# Design review: a helical minibinder against a bacterial hydrolase

The starting design is a helical minibinder of 84 residues, and the prediction finds no settled way for it to sit on its target, a bacterial hydrolase. All structures and outcomes here are computed rather than measured, so real binding may differ.

Target sequence: MDRKRVIYIDVDDTLIRTVGTTQIPMPASVDFVRRMHAAGHTLYCWSRGGGDYSRDVATSLGIADCFTGFLPKPDICLDDRGDKLLDYCDVILPSNAANH

Starting design: GRVERRLLAEEQKEFDAIFKEALAEVKRRGRRGLDALVEGFKADLRRLARKYRRKFKRNGLDLEYFDNEANFQYDSLVSFLRSV

Folding the sequences together gives this model.
């Protein structure tokens, strides 16, 4: 059994791409969310647009129930690792989501 | 880096303009001529990709990364156009 992970999922240019007022789903990213949830990982959805926006988009895509929480992305991080706070985090591009 | 991010932002702006025009045409025509419209959209996207691929190459940037990102975005958006 693989180790259970905590995974943060971005909204814009990850779950959707917005052109004008049209929100276009990114199916490989949506599938990634479903697979990670089914595997028992803990998921958070976050955005520069805020937690309510993150929840609204996830709801429209039918995947809100996969997430433990919906967060804004931070403006300030107080962290002893400074700009290296993601060094322990595997960072996956949406174009690569199908390979995980 | 900085050059890579700027080039991707420029490509996204041109892409968005092409997509908006294609979407408006689909909405105006309905399903009449959808295959031809989608093929025209794909041709426009291939032309856009060639333009920015040359810029990536000239700046020593990762071409495999560019090709993967372009294919991912283009496939998703073509599928979306056919579904409207």
């Amino acid at each position: 059994m693989d180790r259970k992970r905590v995974i943060y999922i971005d909204v814009d240019d990850t779950l959707i791409r917005t052109v004008g007022t049209t929100q276009i789903p990114m199916p490989a990213s949506v599938d990634f969310v479903r697979r990670m949830h089914a595997a028992g990982h803990t998921l958070y959805c976050w955005s520069r647009g805020g937690g309510d926006y993150s929840r609204d988009v996830a709801t429209s895509l039918g995947i809100a129930d996969c997430f433990t929480g919906f967060l804004p992305k931070p403006d300030i991080c107080l962290d002893d690792r400074g700009d290296k706070l993601l060094d322990y985090c595997d960072v996956i591009l949406p174009s690569n989501a199908a390979n995980h | 880096g900085r050059v890579e991010r700027r080039l991707l932002a420029e490509e996204q702006k041109e892409f968005d303009a092409i997509f908006k025009e294609a979407l408006a045409e689909v909405k105006r025509r309905g399903r009449r001529g959808l295959d031809a419209l989608v093929e025209g959209f794909k041709a426009d996207l291939r032309r856009l990709a060639r333009k920015y691929r040359r810029k990536f190459k000239r700046n020593g940037l990762d071409l495999e990364y560019f090709d993967n990102e372009a294919n991912f975005q283009y496939d998703s958006l073509v599928s979306f156009l056919r579904s409207v």

Each trial applies one or more mutations to the working design, meaning the best design so far, and is judged against it. Mutated positions always belong to the binder.

## The first helix beside target V19

Trial 1, K to V at position 20, yields a binder predicted to grip the target more firmly than the starting design. The binder now has a defined placement, in which V20, on its first helix, just grazes target V19. So light a touch does not explain the gain by itself. V20 enters the working design.

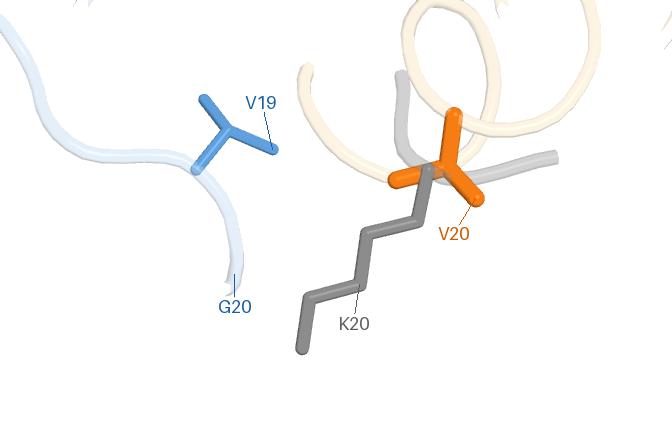
K to V at position 20 near target V19 and G20, with the old side chain in gray, the new one in orange and target residues in blue. Here and below, any dashes link polar atoms that lie close in one sampled model; the text goes by what most predictions agree on, which may be fewer bonds.

## The aromatic residues of the third helix

Trial 2, F to S at position 72, gives a binder expected to be far looser than the working design. Binder F72 lies against target M26, A28, P94 and S95, bridging segments that are distant in sequence. With serine, the binder has no reliable placement, probably because a small polar side chain cannot cover this largely nonpolar patch. F72 stays.

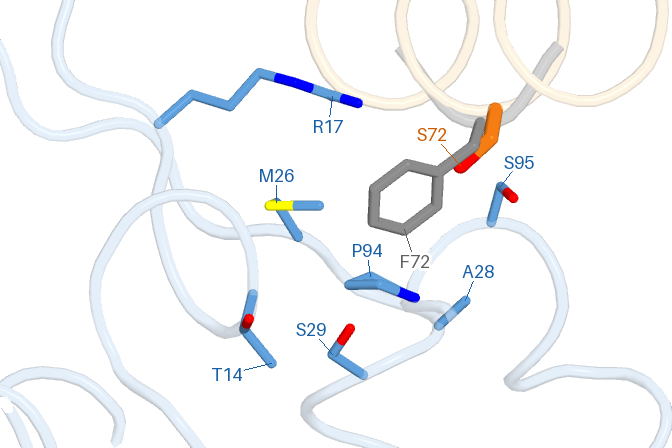
F to S at position 72, with target M26, A28, P94 and S95 among the residues drawn.

Trial 3, F to Y at position 80, reads as a loss in predicted affinity. Binder F80 rests on a target strand at T22, I24 and P25, and the variant cannot be placed with confidence. Tyrosine adds only a hydroxyl, which suggests that the site is a poor home for a polar group at the tip of the ring. F80 is retained.

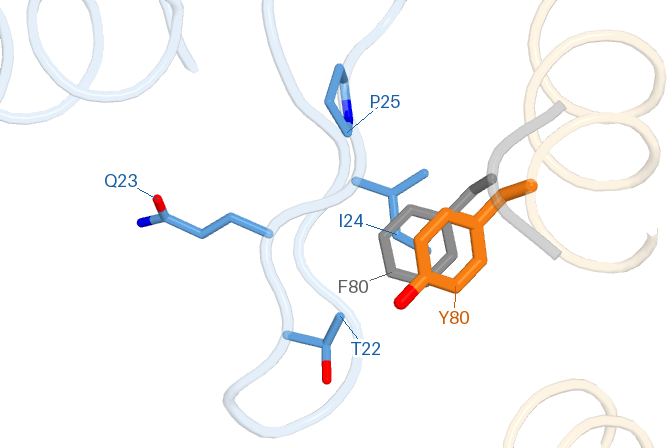
F to Y at position 80, beside target T22, Q23, I24 and P25.

## Polar side chains facing target R17, S95 and M26

In trial 4, D to L at position 16, modelled binding is severely impaired. Binder D16, on the first helix, forms a salt bridge with target R17 and leans on target V19. Leucine could in principle pack against the valine, but it cannot pair with the arginine's charge. That is a likely reason the variant finds no settled position, and D16 stays.

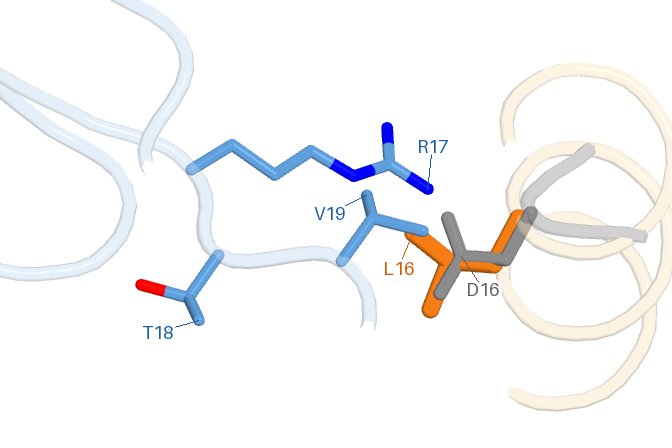
D to L at position 16, laid onto the earlier design's pose, with target R17, T18 and V19.

According to the prediction, trial 5, N to S at position 68, produces a much worse binder than the working design. Binder N68, on the third helix, only brushes target S95 and N96, yet the serine variant loses its defined placement. The longer amide may reach polar partners that serine cannot, but the contacts do not account for so large a drop. N68 is kept.

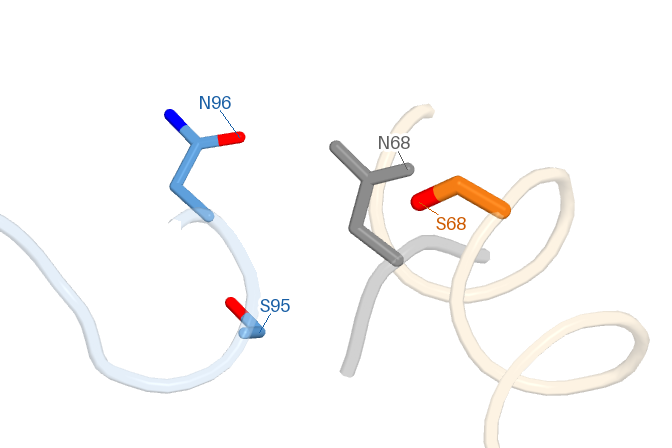
N to S at position 68, overlaid on the earlier design's pose, with target S95 and N96.

For trial 6, S to M at position 76, predicted affinity falls sharply. Binder S76, also on the third helix, sits against target M26, and the variant has no dependable fit. Although two methionines can pack well together, the gap here may be too narrow for a long side chain. S76 remains.

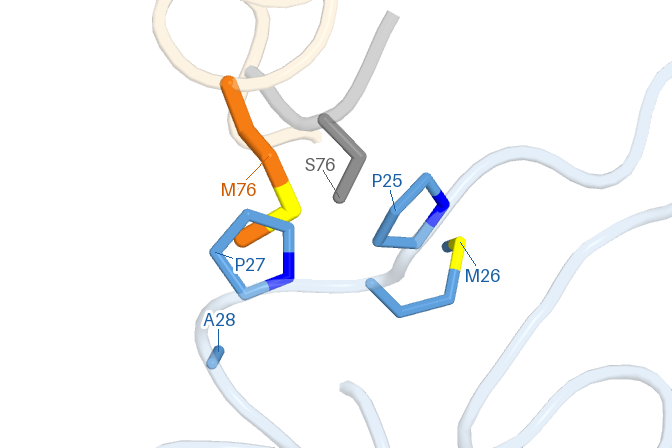
S to M at position 76, laid onto the earlier design's pose, with target P25, M26, P27 and A28.

## The third helix along the target strands

Trial 7, F to I at position 80, yields a binder expected to hold the target far less firmly. The ring's packing on target T22, I24 and P25 gives way to an uncertain placement. Since isoleucine is also hydrophobic, the site appears to want the reach and flat face of phenylalanine, which stays.

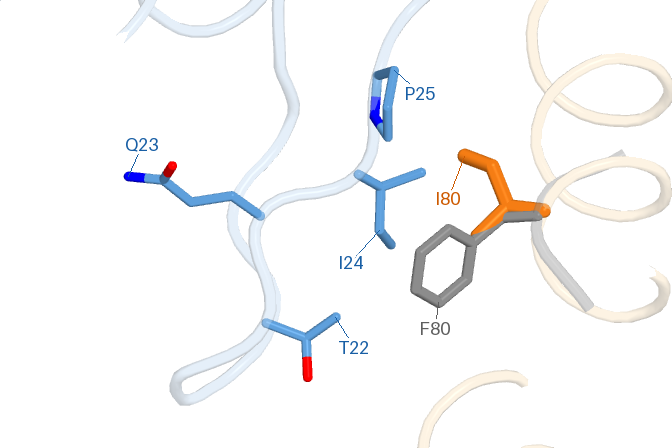
F to I at position 80, overlaid on the earlier design's pose, with target T22 through P25.

Trial 8 combines V to K at position 20, Q to E at position 73 and S to Q at position 76, and the binder is predicted to be looser. In the working design, V20 grazes target V19, Q73 packs against and hydrogen bonds to target R17, and S76 meets target M26. The variant has no clear placement, even though glutamate might have paired with the arginine. Crowding at position 76 would fit trial 6, but the mutations cannot be separated, and none is kept.

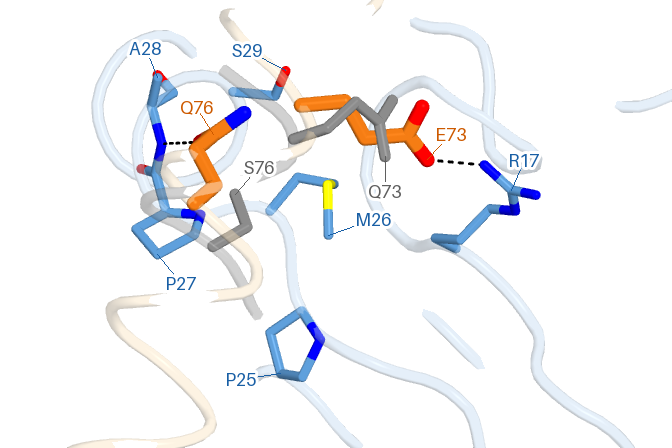
S to Q at position 76 and Q to E at position 73, with target R17 and P25 through S29.

Trial 9 makes E to F at position 69, L to A at position 77 and F to N at position 80, and reads as a large loss in computed affinity. Beforehand, binder E69 hydrogen bonds to target S95, binder L77 packs against target I24, and binder F80 covers target T22, I24 and P25. Afterward, no placement is reliable. Losing the ring is a plausible cause, given the other substitutions at position 80, though this trial does not isolate it. The working design is unchanged.

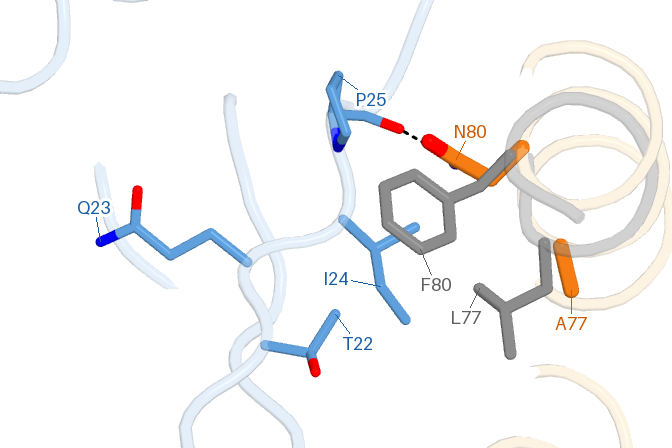
F to N at position 80 and L to A at position 77, with target T22 through P25.

## The surface around target D13, R17, V19 and M26

In trial 10, F to S at position 15, V to K at position 20 and Q to F at position 73, modelled binding is improved. Binder F15 packs against target R17, whereas S15 hydrogen bonds to it. Binder F73 gives up the glutamine's hydrogen bond to that arginine and spreads across target D13, R17 and M26, while binder K20 lies more fully on target V19 than valine does.

Positions 15 and 73 in effect trade roles, so the arginine still has a polar partner and an aromatic neighbor, perhaps in a better arrangement. No single mutation can take the credit, and all three are carried forward.

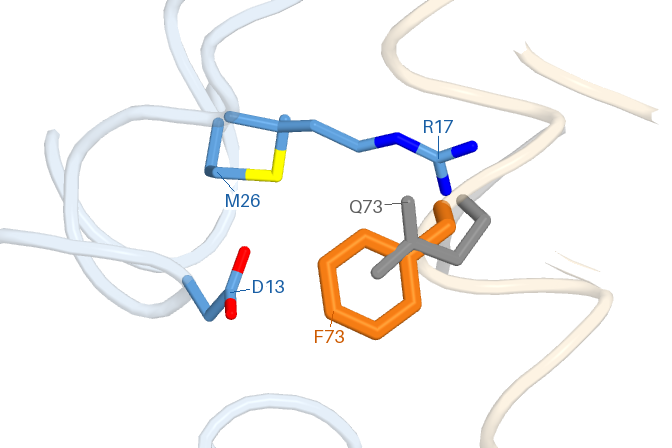
Q to F at position 73, with target D13, R17 and M26.

By the prediction, the variant in trial 11, K to Q at position 20, binds about as well as the working design. Both side chains rest on target V19, which suggests that this contact uses their carbon stems and does not need a positive charge. K20 stays.

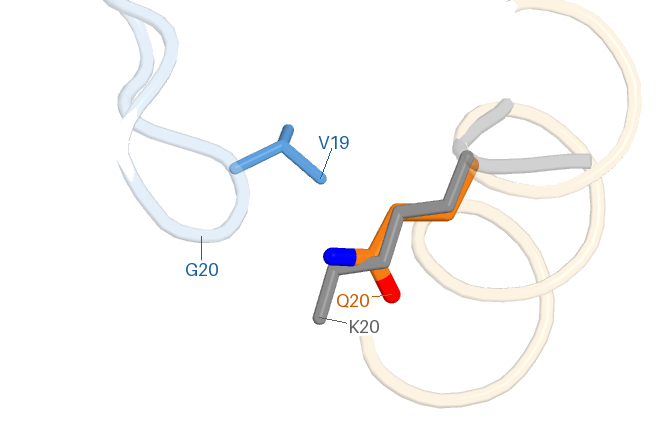
K to Q at position 20, beside target V19 and G20.

For trial 12, K to E at position 20, E to Y at position 69 and S to T at position 76, expected affinity falls. Binder E20 still lies on target V19, but Y69 loses the hydrogen bond to target S95 and finds no lasting contact. Binder T76 only skims target I24, P25 and M26, where serine sits against the methionine. Binder Q12 also leaves target R17, and binder L77 leaves target I24. The interface may have shifted as a whole, with no one mutation clearly responsible, and the set is dropped.

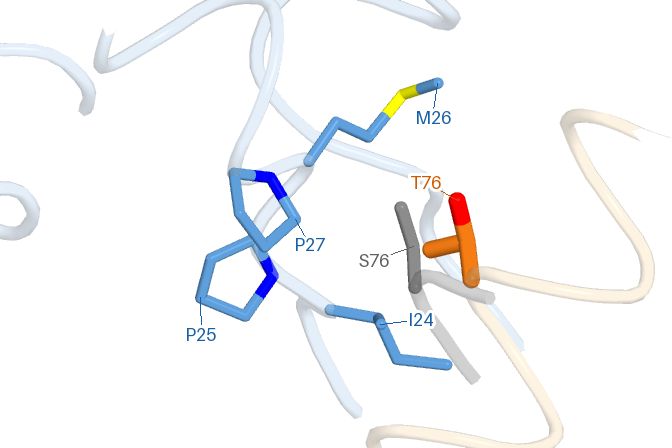
S to T at position 76, with target I24, P25, M26 and P27.

Trial 13, Q to R at position 12, yields a binder predicted to grip more firmly. On the first helix, Q12 simply packs against target R17. R12 keeps that packing and adds a salt bridge to target D13 and a hydrogen bond to the backbone of target T18, while binder L77 gains contact with target R17. The new pairing appears to outweigh the cost of bringing two arginines close together. R12 joins the working design.

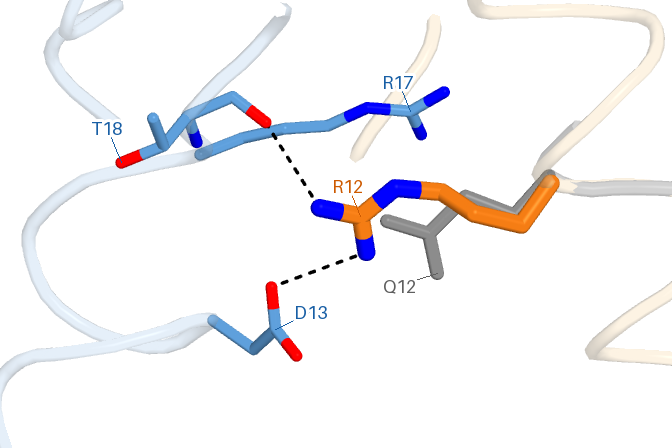
Q to R at position 12, with target D13, R17 and T18.

## The third helix from target S95 to I24

Trial 14, F to I at position 72, gives a binder computed to be looser. I72 still touches target M26 and S95 but loses the ring's contacts with target A28 and P94. A shorter, branched side chain seems to fill only part of the patch, so F72 is kept.

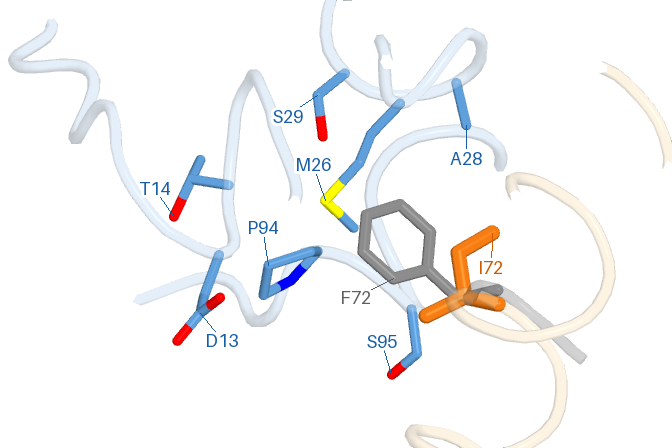
F to I at position 72, with target residues including M26, A28, P94 and S95.

Trial 15, E to Q at position 69, makes no real difference to predicted affinity. Glutamine preserves the hydrogen bond to target S95, so the negative charge looks dispensable. Binder R12 loses its bond to the backbone of target T18 without evident cost. The working design keeps E69.

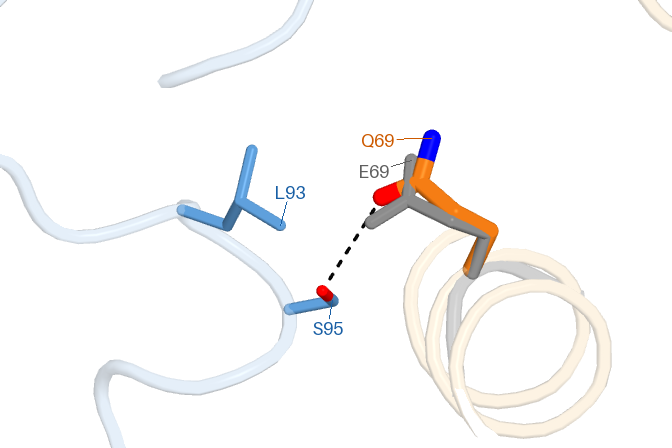
E to Q at position 69, with target L93 and S95.

In trial 16, F to H at position 72, modelled binding is impaired. H72 retains contact with target M26, P94 and S95 but no longer reaches target A28. Its ring is smaller and more polar than that of phenylalanine, and probably a poorer match for methionine and proline. F72 stays.

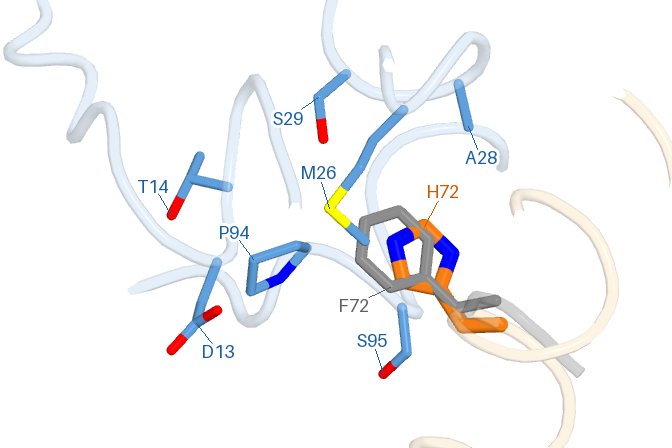
F to H at position 72, with target M26, A28, P94, S95 and their neighbors.

According to the prediction, the variant in trial 17, L to A at position 77, binds better than the working design. L77 packs against target R17 and I24, while A77 only grazes the isoleucine. Elsewhere, binder F19 and L23 gain packing on target T22, and binder N68 gains a hydrogen bond to target N96. In exchange, binder R12, F72 and F73 lose their contacts with target T18, A28 and D13, respectively.

Removing bulk may let the helices settle differently against the target. The result also suggests that this mutation was not, on its own, the cause of the loss in trial 9. A77 is carried forward.

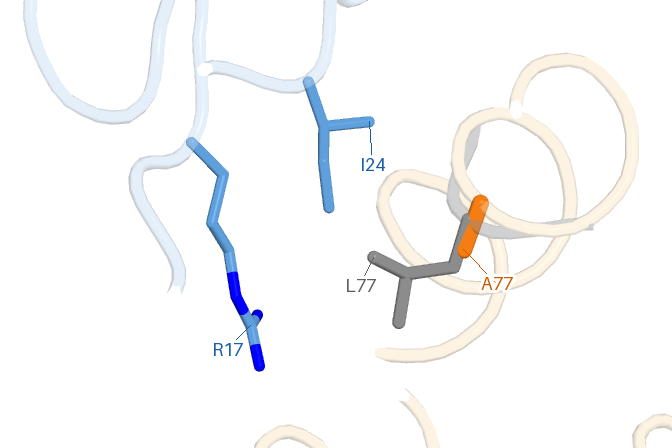
L to A at position 77, with target R17 and I24.

For trial 18, F to M at position 72, computed affinity falls. M72 touches target M26, P94 and S95 just as phenylalanine now does, so the contacts alone do not explain the loss. A rigid, nonpolar ring may cover the patch better than a flexible chain, in keeping with the other substitutions here. F72 remains.

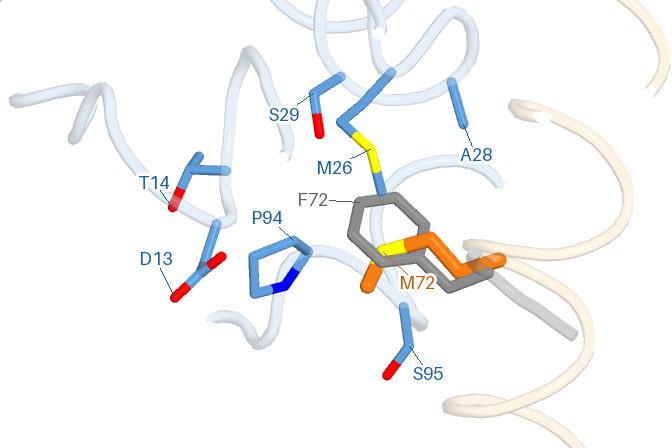
F to M at position 72, with target M26, P94 and S95 among the residues drawn.

## The interface as a whole

The best design overall comes from trial 17 and is predicted to bind far better than the start. It carries Q to R at position 12, F to S at position 15, Q to F at position 73 and L to A at position 77, with position 20 back at its original lysine.

Final design: GRVERRLLAEERKESDAIFKEALAEVKRRGRRGLDALVEGFKADLRRLARKYRRKFKRNGLDLEYFDNEANFFYDSAVSFLRSV

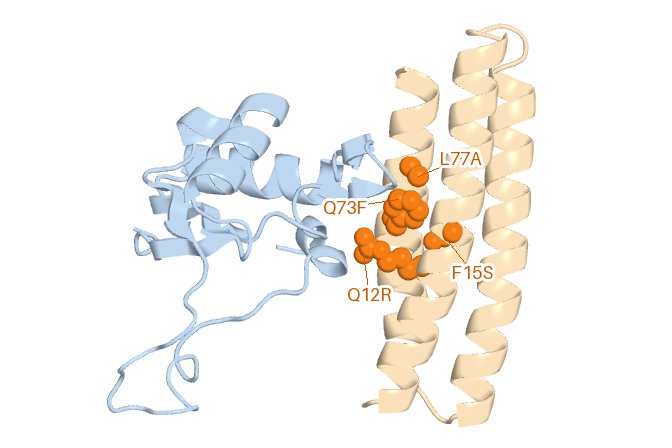
The final complex, with the target in pale blue, the binder in pale orange and side chains that differ from the start as orange spheres.

This design is placed with confidence and meets the target through its first and third helices. On the first helix, the predictions favor complementary polar groups: arginine at position 12 for target D13, and aspartate at 16 for target R17. Binder S15 and F73 also flank that arginine, though their benefit is seen only as part of a combined change. Position 20 accepts lysine or glutamine against target V19. Binder F19 and L23 add packing at target T22, as binder Y65 on the third helix does at target L93, but these residues are untested.

On the third helix, the predictions favor phenylalanine at position 72, over target M26, P94 and S95, and at position 80, over target T22, I24 and P25. Between the rings they favor small side chains, serine at 76 and alanine at 77. At the polar edge, they favor asparagine at 68 for target N96 and either glutamate or glutamine at 69 for target S95. The changes they disfavor are replacing either of those phenylalanines, even with a close relative, trading the charge at 16 for leucine, shortening the side chain at 68, and adding bulk at 76.